Designing an antibody Fv against 2,4-dihydroxyhept-2-ene-1,7-dioic acid aldolase

Target, a Pseudomonadales aldolase or possibly one domain of it: MLTSHADVTTPDGARYLKRLCNHFAHKLPVELSEDRGVLRFDFGTCYLHADAAALHLKAEAADGEALARLQQVVVSHLDRFAWKEGQLPVEWR

Starting antibody: VH: QVQLQQSGPRLVRPSQTLSLTCAISGDSITSSDYLWSWIRQSPSRGLEWLGRTLYSSTWNNYYAVSVKSRITVNPDTSRNQFTLQLNSVTPEDTALYYCAREGSPDDDYPIIDYWGQGTLVTVSS VL: QSALTQPASVSGSPGQSITISCTGTSSDAFVYDDVSWYQQHPDKAPKVLLYDDSKRPSGVSSRFSGSKSGNTASLTISGLQAEDQADYHCSSWVSLNKTVFGGGTKLTVL

In silico complex, binder last:
């Protein structure tokens, strides 16, 4: 099981978290609370947590190809909901 | 009441720069709620998105990979308009060009909610 | 090749229902995307018909409906009318640097 983390600096993390979770909710299993979310893809799981300064992401998958796939899907959809800020920097660690 | 009015030449010679202007009425180009885009349409390629500009503290430009080396989108806040420049054109750039506004009705990803009237540009010697 | 595949043409008679498909050529990305639909009458600019797969903007008739399942989105027009004769384009907003369109479908009302 491989994991990676990203901390996305934004004042609107809670709004993006909610939009991401609501978008995926009829496509895959999703858990959503006020400041946390879980997206359960067939190929991996993404955990989301928002605070006042950032949206925190944890990606978890069985191998490097699945991890990269998960990262790409999550970031591409974050970019869609965060388009008013331009493309937010996302560095996976 | 938002209107996008296009202007610019309809005939451009090969190797020259295609330049079109889109004037906005009923809205401000500096509204952070919208993207301002250029799209073209040809029989062989259908609708093709070319580029867009976004005001978010500063102007940010985003371009399609296929034209990125030749395209510039220039906002002009004083005239409430934006322009398309496409350098080094060939007959394959012959198309009907549209400017467009993109917005998010439900705070979701953008859709094109207003289009300019279209300008048919022919690239020919 | 367009990243979204549509039939080149469809036809129907007044009063019938017809469906226009929009299928992704790269299975993974499109499955998770939403689709918008644009109607374009001859010599006119396109106009948004549906967004978020199935939502109608104000002023669009409830005869137009949409759905998406897996890699395929569908536009359905019920109670077909002569004025529905137009080109229909599906589209997906992929990123700040990319919006894709289907190749377009010409609807003929016979």
């Amino acid at each position: 099981m491989l994991t990676s983390h990203a901390d996305v600096t934004t004042p609107d993390g809670a709004r993006y978290l909610k939009r991401l979770c609501n978008h995926f909710a009829h496509k895959l299993p999703v858990e959503l609370s006020e400041d946390r979310g879980v997206l359960r893809f067939d190929f991996g799981t993404c955990y989301l947590h928002a605070d006042a300064a950032a949206l925190h992401l944890k990606a978890e998958a069985a191998d490097g190809e699945a991890l990269a796939r998960l990262q790409q899907v999550v970031v591409s959809h974050l970019d869609r909901f965060a388009w008013k800020e331009g493309q937010l920097p996302v560095e996976w660690r | 009441q938002v209107q996008l009015q296009q202007s610019g030449p309809r005939l451009v010679r090969p190797s020259q720069t295609l330049s079109l202007t889109c004037a906005i009425s009923g809205d401000s180009i500096t509204s952070s709620d919208y993207l301002w885009s250029w799209i073209r349409q040809s029989p062989s390629r259908g609708l093709e998105w070319l580029g867009r500009t976004l005001y978010s503290s500063t102007w940010n430009n985003y371009y399609a990979v296929s034209v990125k080396s030749r395209i510039t989108v220039n906002p002009d806040t004083s005239r409430n308009q934006f322009t398309l420049q496409l350098n080094s054109v060939t007959p394959e750039d012959t198309a009907l060009y549209y400017c467009a506004r993109e917005g998010s009705p439900d705070d979701d990803y953008p859709i094109i909610d207003y289009w300019g009237q279209g300008t048919l540009v022919t690239v020919s010697s | 090749q367009s990243a979204l595949t549509q039939p080149a043409s469809v036809s129907g008679s007044p009063g019938q229902s017809i469906t226009i498909s929009c299928t992704g050529t790269s299975s993974d990305a499109f499955v998770y995307d939403d689709v918008s639909w644009y109607q374009q009458h001859p010599d006119k600019a396109p106009k948004v018909l549906l967004y978020d797969d199935s939502k109608r903007p104000s002023g669009v008739s409830s005869r137009f409906s949409g759905s998406k399942s897996g890699n395929t989105a569908s536009l359905t027009i019920s109670g077909l009318q002569a004025e529905d004769q137009a080109d229909y384009h599906c589209s997906s907003w992929v990123s700040l640097n990319k919006t894709v369109f289907g190749g377009g479908t010409k609807l003929t009302v016979l």

Binder residues are always marked heavy or light, and unmarked residues belong to the target. Numbering is sequential along each chain. All structures and binding outcomes here are computed rather than measured.

The site is mostly helical. It combines basic residues (Arg15, Arg19, Lys27, Arg69, Arg80, Lys84) with His23, His77 and a set of hydrophobic side chains (Phe24, Phe41, Phe43, Val73, Phe81, Trp83). Each trial makes substitutions in the best design so far and is compared with it.

1. Heavy Ser56Tyr and light Trp93Gln replace a serine hydrogen-bonded to the Lys84 backbone and a tryptophan lying against Arg80 and Trp83. Predicted affinity decreases. The tyrosine meets Lys84 and Glu85, while the glutamine keeps only a backbone hydrogen bond to Arg80. Lost aromatic packing is a plausible cause, though either substitution could contribute.

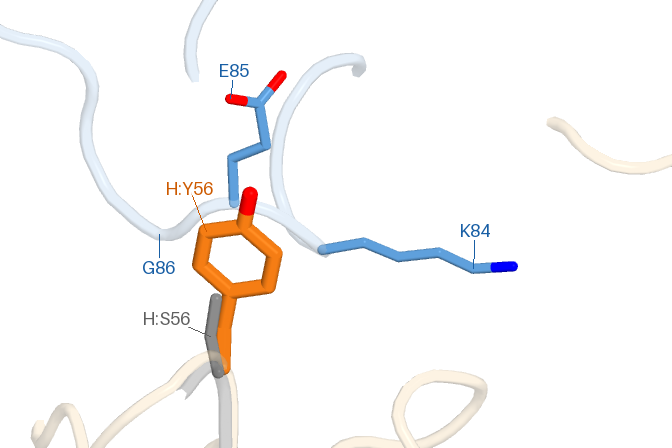
Heavy Ser56Tyr beside Lys84, Glu85 and Gly86, with the old side chain gray, the new one orange and target residues blue. In every panel, a dashed line is a polar contact in that particular model; only those that persist from model to model count as bonds in the text.

2. Heavy Pro110Tyr and light Leu96Ser alter contacts with Trp83 and with Gly86 and Gln87, respectively. Computed binding goes down sharply. The tyrosine touches and hydrogen-bonds to Trp83, but the serine only grazes Asp79, and salt bridges to Arg15 and Lys84 disappear elsewhere. Both loop shape and packing may suffer.

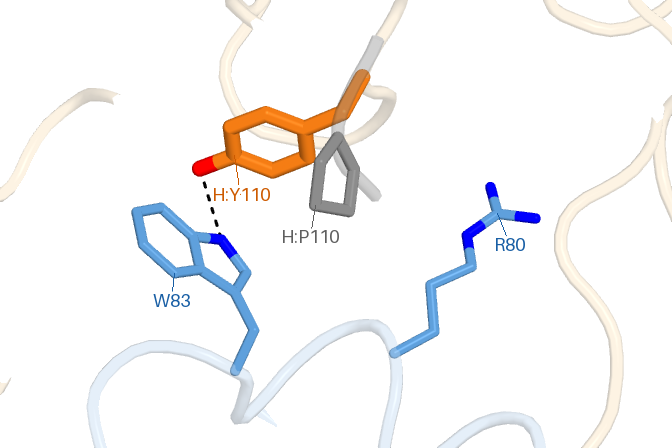
Heavy Pro110Tyr with Arg80 and Trp83.

3. Light Val94Gln changes a residue whose backbone hydrogen-bonds to Arg80. Predicted affinity is essentially unchanged, and valine stays. Glutamine merely brushes Ser76 and Arg80, suggesting that the original bond is dispensable here.

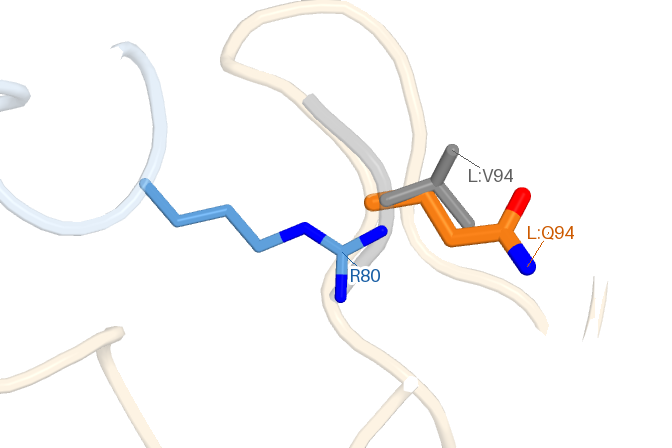
Light Val94Gln with Arg80.

4. Heavy Ser32Asp changes a residue at the fringe of Trp83 and Lys84. Light Tyr32Ile removes a ring set against Phe24, Leu28, Phe41, Phe43 and Val73. The variant is a poorer predicted binder. The aspartate remains peripheral and the isoleucine finds no stable contact, so uncovering the hydrophobic patch is the likelier cost.

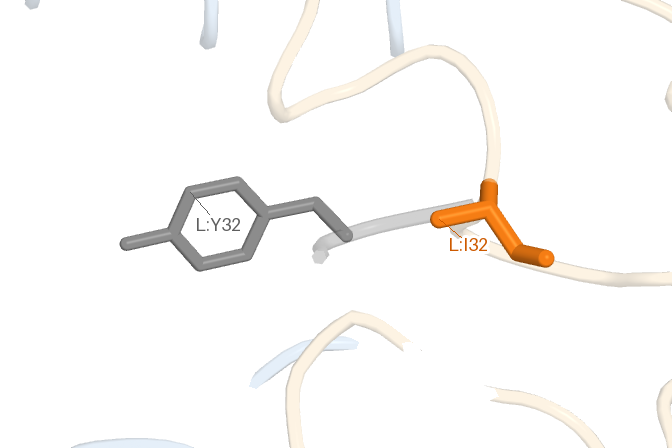
Light Tyr32Ile, with the old binder superimposed on the new pose.

5. Heavy Asp108Gly removes a salt bridge to Arg19, at a position whose backbone also bonds to Trp83. Predicted affinity increases, and the substitution is kept. Glycine itself makes only glancing contacts, but neighboring heavy Tyr109 gains hydrogen bonds to His77 and Arg80. A more flexible backbone may let CDR-H3 settle better.

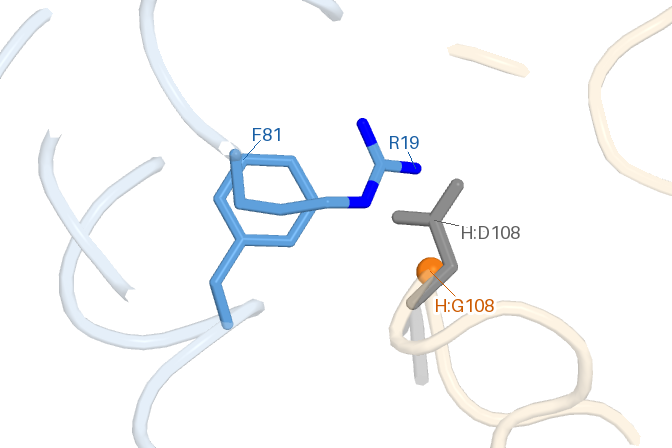
Heavy Asp108Gly with Arg19 and Phe81.

6. Light Ala29Pro changes a residue with no regular partner, while light Asp34Ile removes a hydrogen bond to His23 and a salt bridge to Lys27. Computed binding holds about level, so neither is kept. The proline just reaches Arg69 and the isoleucine His23. New packing of light Phe30 against Phe24 and Phe41 may offset the lost polar contacts.

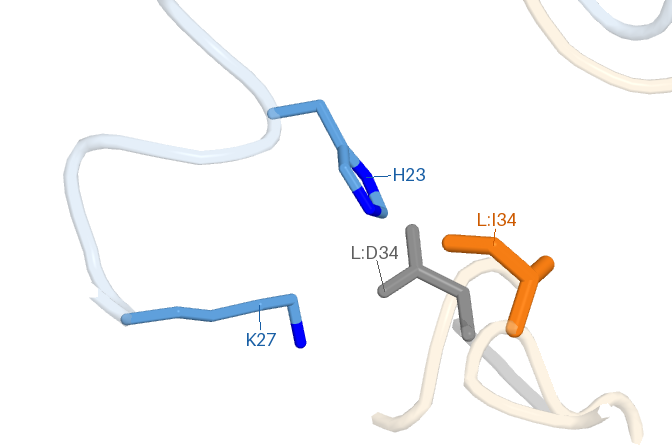
Light Asp34Ile with His23 and Lys27.

7. Heavy Asp106Glu and heavy Asp107Gln change adjacent acids: the first grazes Arg19, and the second pairs with Arg15 and bonds through its backbone to Arg19. The result is a predicted loss. Glutamate makes no lasting contact, and glutamine simply rests against Arg19. Removing the charge opposite Arg15 probably contributes.

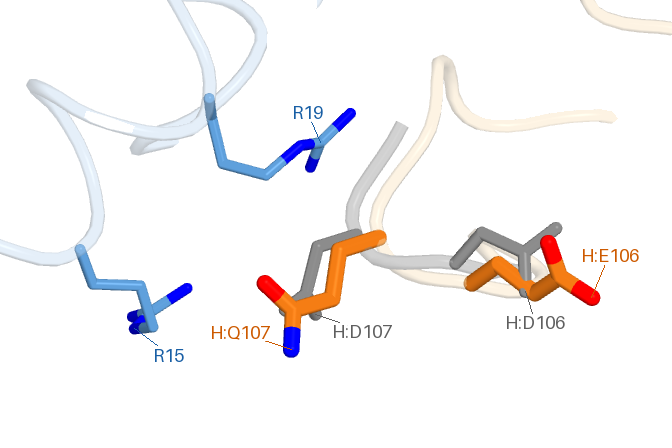
Heavy Asp107Gln and heavy Asp106Glu with Arg15 and Arg19.

8. Light Asp34Asn neutralizes the partner of His23 and Lys27 while preserving its size. This is predicted to weaken binding. Asparagine holds neither residue, which suggests that a small polar side chain needs its charge to be useful here.

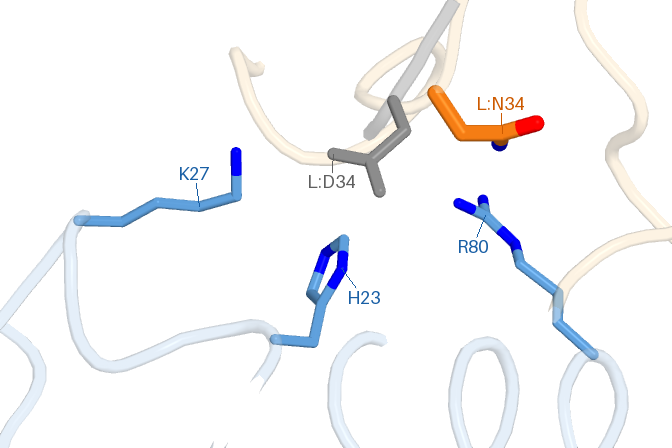
Light Asp34Asn with His23, Lys27 and Arg80.

9. Heavy Tyr109Pro replaces a ring touching His23, His77, Arg80 and Phe81, and light Ala29Pro again changes the unengaged alanine. Computed binding goes up, and both are carried forward. Heavy Pro109 sits against Arg80 and Phe81, while light Pro29 skims Arg69. As in trial 6, light Phe30 gains Phe24 and Phe41, hinting that light Pro29 positions that ring. Neither proline can take sole credit.

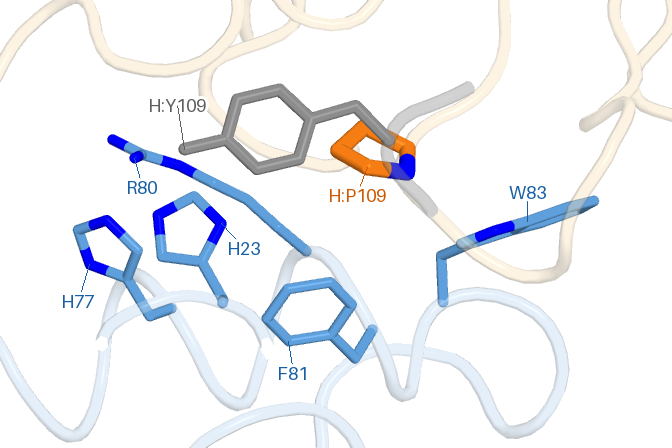
Heavy Tyr109Pro with His23, His77, Arg80, Phe81 and Trp83.

10. Heavy Glu102Met and light Thr99Phe put hydrophobic side chains at two positions lacking persistent target contact. Predicted affinity decreases. Neither new residue engages the target, so direct contacts do not explain the result. The effect may be indirect, since heavy Leu54 and light Trp93 both lose their packing against Trp83.

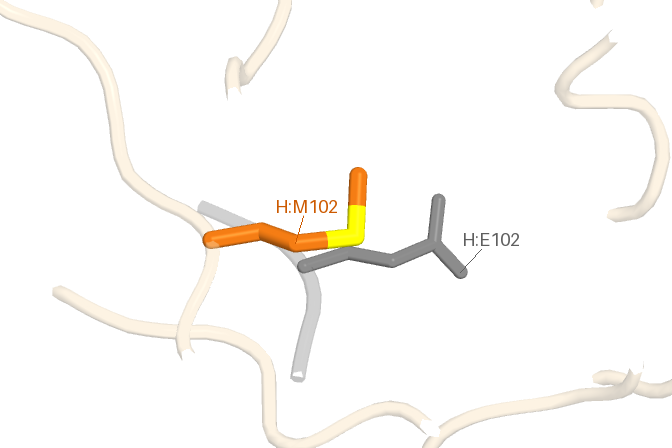
Close-up of heavy Glu102Met.

11. Light Asp34Ile, at a position now only brushing His23, comes with light Trp93Phe, at the ring against Arg80 and Trp83. The variant is a better predicted binder and becomes the best design so far. Isoleucine nestles against His23 and Phe81, phenylalanine retains both partners, and light Asp52 gains a salt bridge to Arg19. Unlike in trial 6, the aspartate has no salt bridge to lose, which may make a hydrophobic replacement worthwhile. The smaller ring could also help.

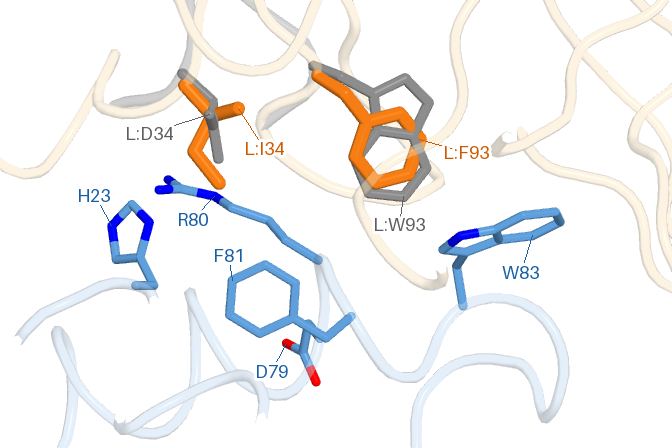
Light Trp93Phe and light Asp34Ile with His23, Asp79, Arg80, Phe81 and Trp83.

12. Heavy Leu54Asp puts an acid where leucine lies against Trp83 and Lys84. A large predicted loss follows. Aspartate hardly reaches Trp83 and forms no salt bridge with Lys84, while heavy Ser56 loses its hydrogen bond. This spot appears to need nonpolar bulk despite the nearby positive charge.

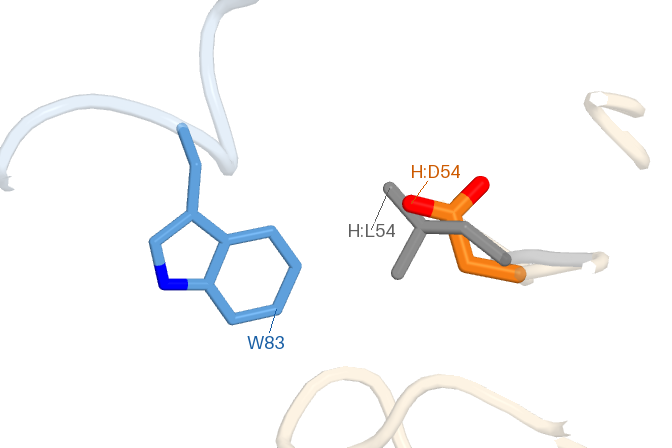
Heavy Leu54Asp with Trp83, the old binder superimposed on the new pose.

13. Light Asp33Gln changes an acid bonded to His23, His77 and Lys27, and light Leu96Val shortens a side chain touching Trp83 and Gly86. Computed binding goes down. Valine keeps both partners, whereas glutamine leans on His77 and bonds to Arg80 instead. Losing the aspartate's polar network is the more likely cause.

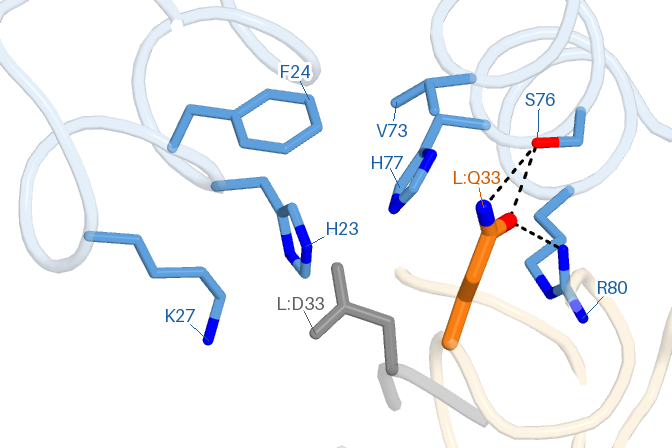
Light Asp33Gln with nearby residues including His23, Lys27, His77 and Arg80.

14. Heavy Ser104Val enlarges a residue that only skims Trp83. Predicted affinity decreases steeply. The complex cannot be modelled reliably, so there are no new contacts to interpret. A branched, nonpolar side chain might disturb the shape of CDR-H3.

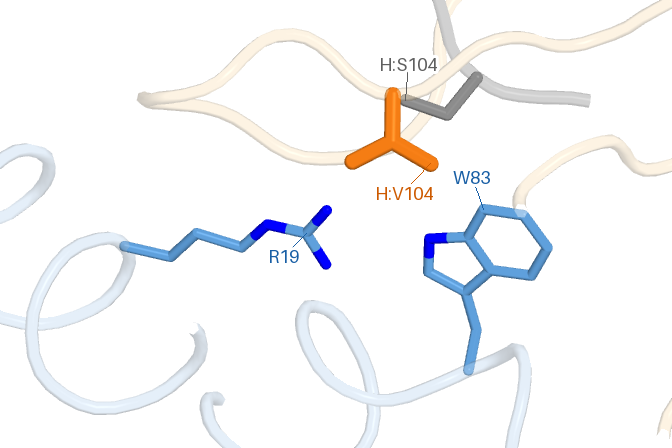
Heavy Ser104Val with Arg19 and Trp83.

15. Light Phe30Gly deletes the ring now contacting Phe24, Phe41, Phe43, Val73 and His77. The substitution is predicted to weaken binding. Glycine makes only faint contact with Arg80, and light Asp28 loses its salt bridge to Arg69. As in trial 4, the patch seems to benefit from aromatic cover.

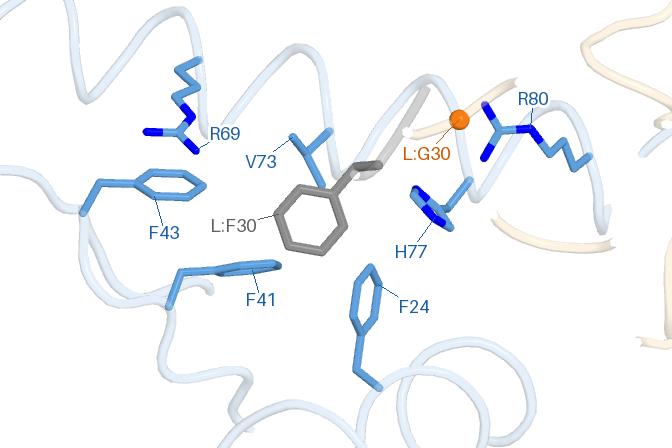
Light Phe30Gly with Phe24, Phe41, Phe43, Arg69, Val73, His77 and Arg80.

16. Light Asp33Asn and light Leu96Ile revisit the acid held by His23, His77 and Lys27 and the leucine beside Trp83 and Gly86. This is a much poorer predicted binder. Asparagine loses steady contact, isoleucine keeps only Trp83, and the antibody shifts on the target. Together with trial 13, this points toward the missing charge, although both trials also replace the leucine.

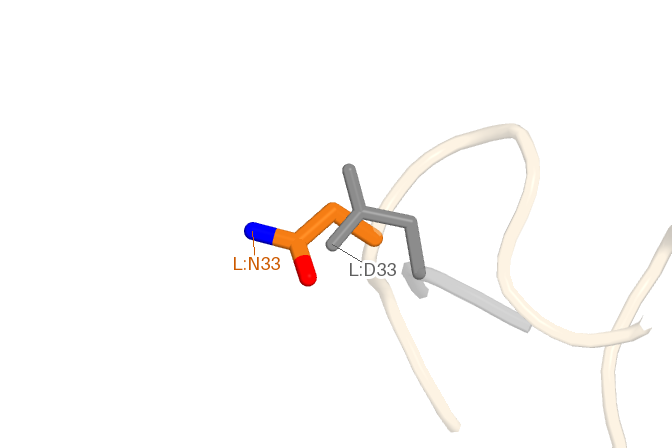
Light Asp33Asn, with the old binder superimposed on the new pose.

17. Heavy Pro110Val replaces the proline resting against Trp83. Computed binding goes down greatly, and no trustworthy arrangement of the complex emerges. Since tyrosine here also accompanies a large predicted loss, proline's backbone constraint may matter more than hydrophobic contact alone.

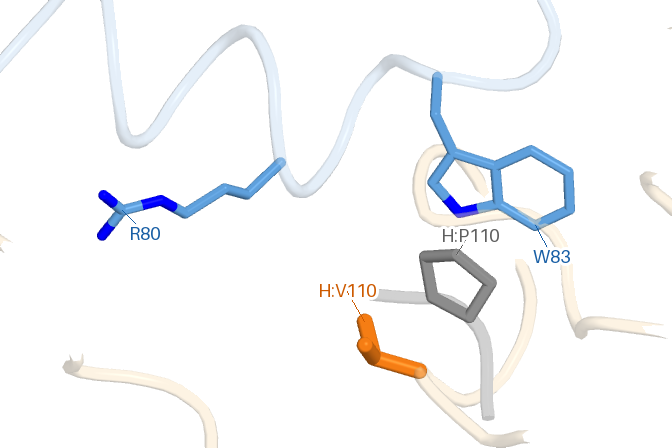
Heavy Pro110Val with Arg80 and Trp83, the variant superimposed on the earlier design's pose.

The best design overall comes from trial 11 and carries heavy Asp108Gly, heavy Tyr109Pro, light Ala29Pro, light Asp34Ile and light Trp93Phe. It is a far better predicted binder than the starting antibody, and its interface is modelled with confidence.

Final sequence: VH: QVQLQQSGPRLVRPSQTLSLTCAISGDSITSSDYLWSWIRQSPSRGLEWLGRTLYSSTWNNYYAVSVKSRITVNPDTSRNQFTLQLNSVTPEDTALYYCAREGSPDDGPPIIDYWGQGTLVTVSS VL: QSALTQPASVSGSPGQSITISCTGTSSDPFVYDIVSWYQQHPDKAPKVLLYDDSKRPSGVSSRFSGSKSGNTASLTISGLQAEDQADYHCSSFVSLNKTVFGGGTKLTVL

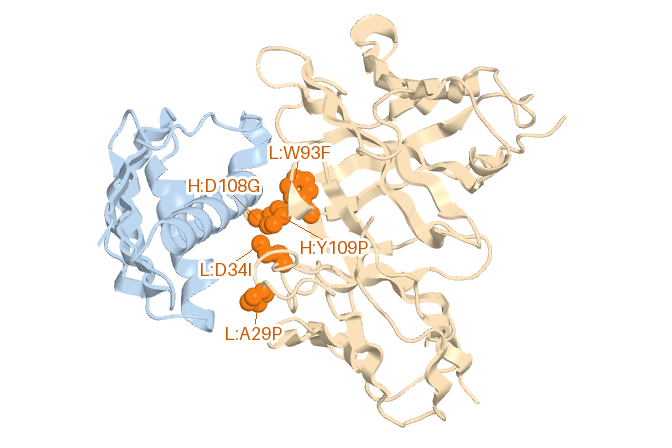
The final complex, with the target pale blue, the binder pale orange and side chains that differ from the start as orange spheres.

The predictions favor nonpolar cover over two regions of this target. Trp83 is surrounded by heavy Leu35, heavy Leu54, heavy Pro110, light Leu96 and an aromatic ring at light 93. The patch around Phe24 takes another ring, supplied in the final design by light Phe30. Glycine is favored at heavy 108, and heavy Pro109 and light Ile34, each adopted alongside another substitution, cover Phe81.

The predictions also favor acids where they have a definite partner, notably heavy Asp107 with Arg15 and light Asp33 with Lys27 and the histidines, though that evidence comes from paired substitutions. They argue against neutralizing those acids, removing the aromatic cover, replacing heavy Pro110, putting valine at heavy 104, or trading the packing of heavy Leu54 for a charge merely because a lysine is nearby.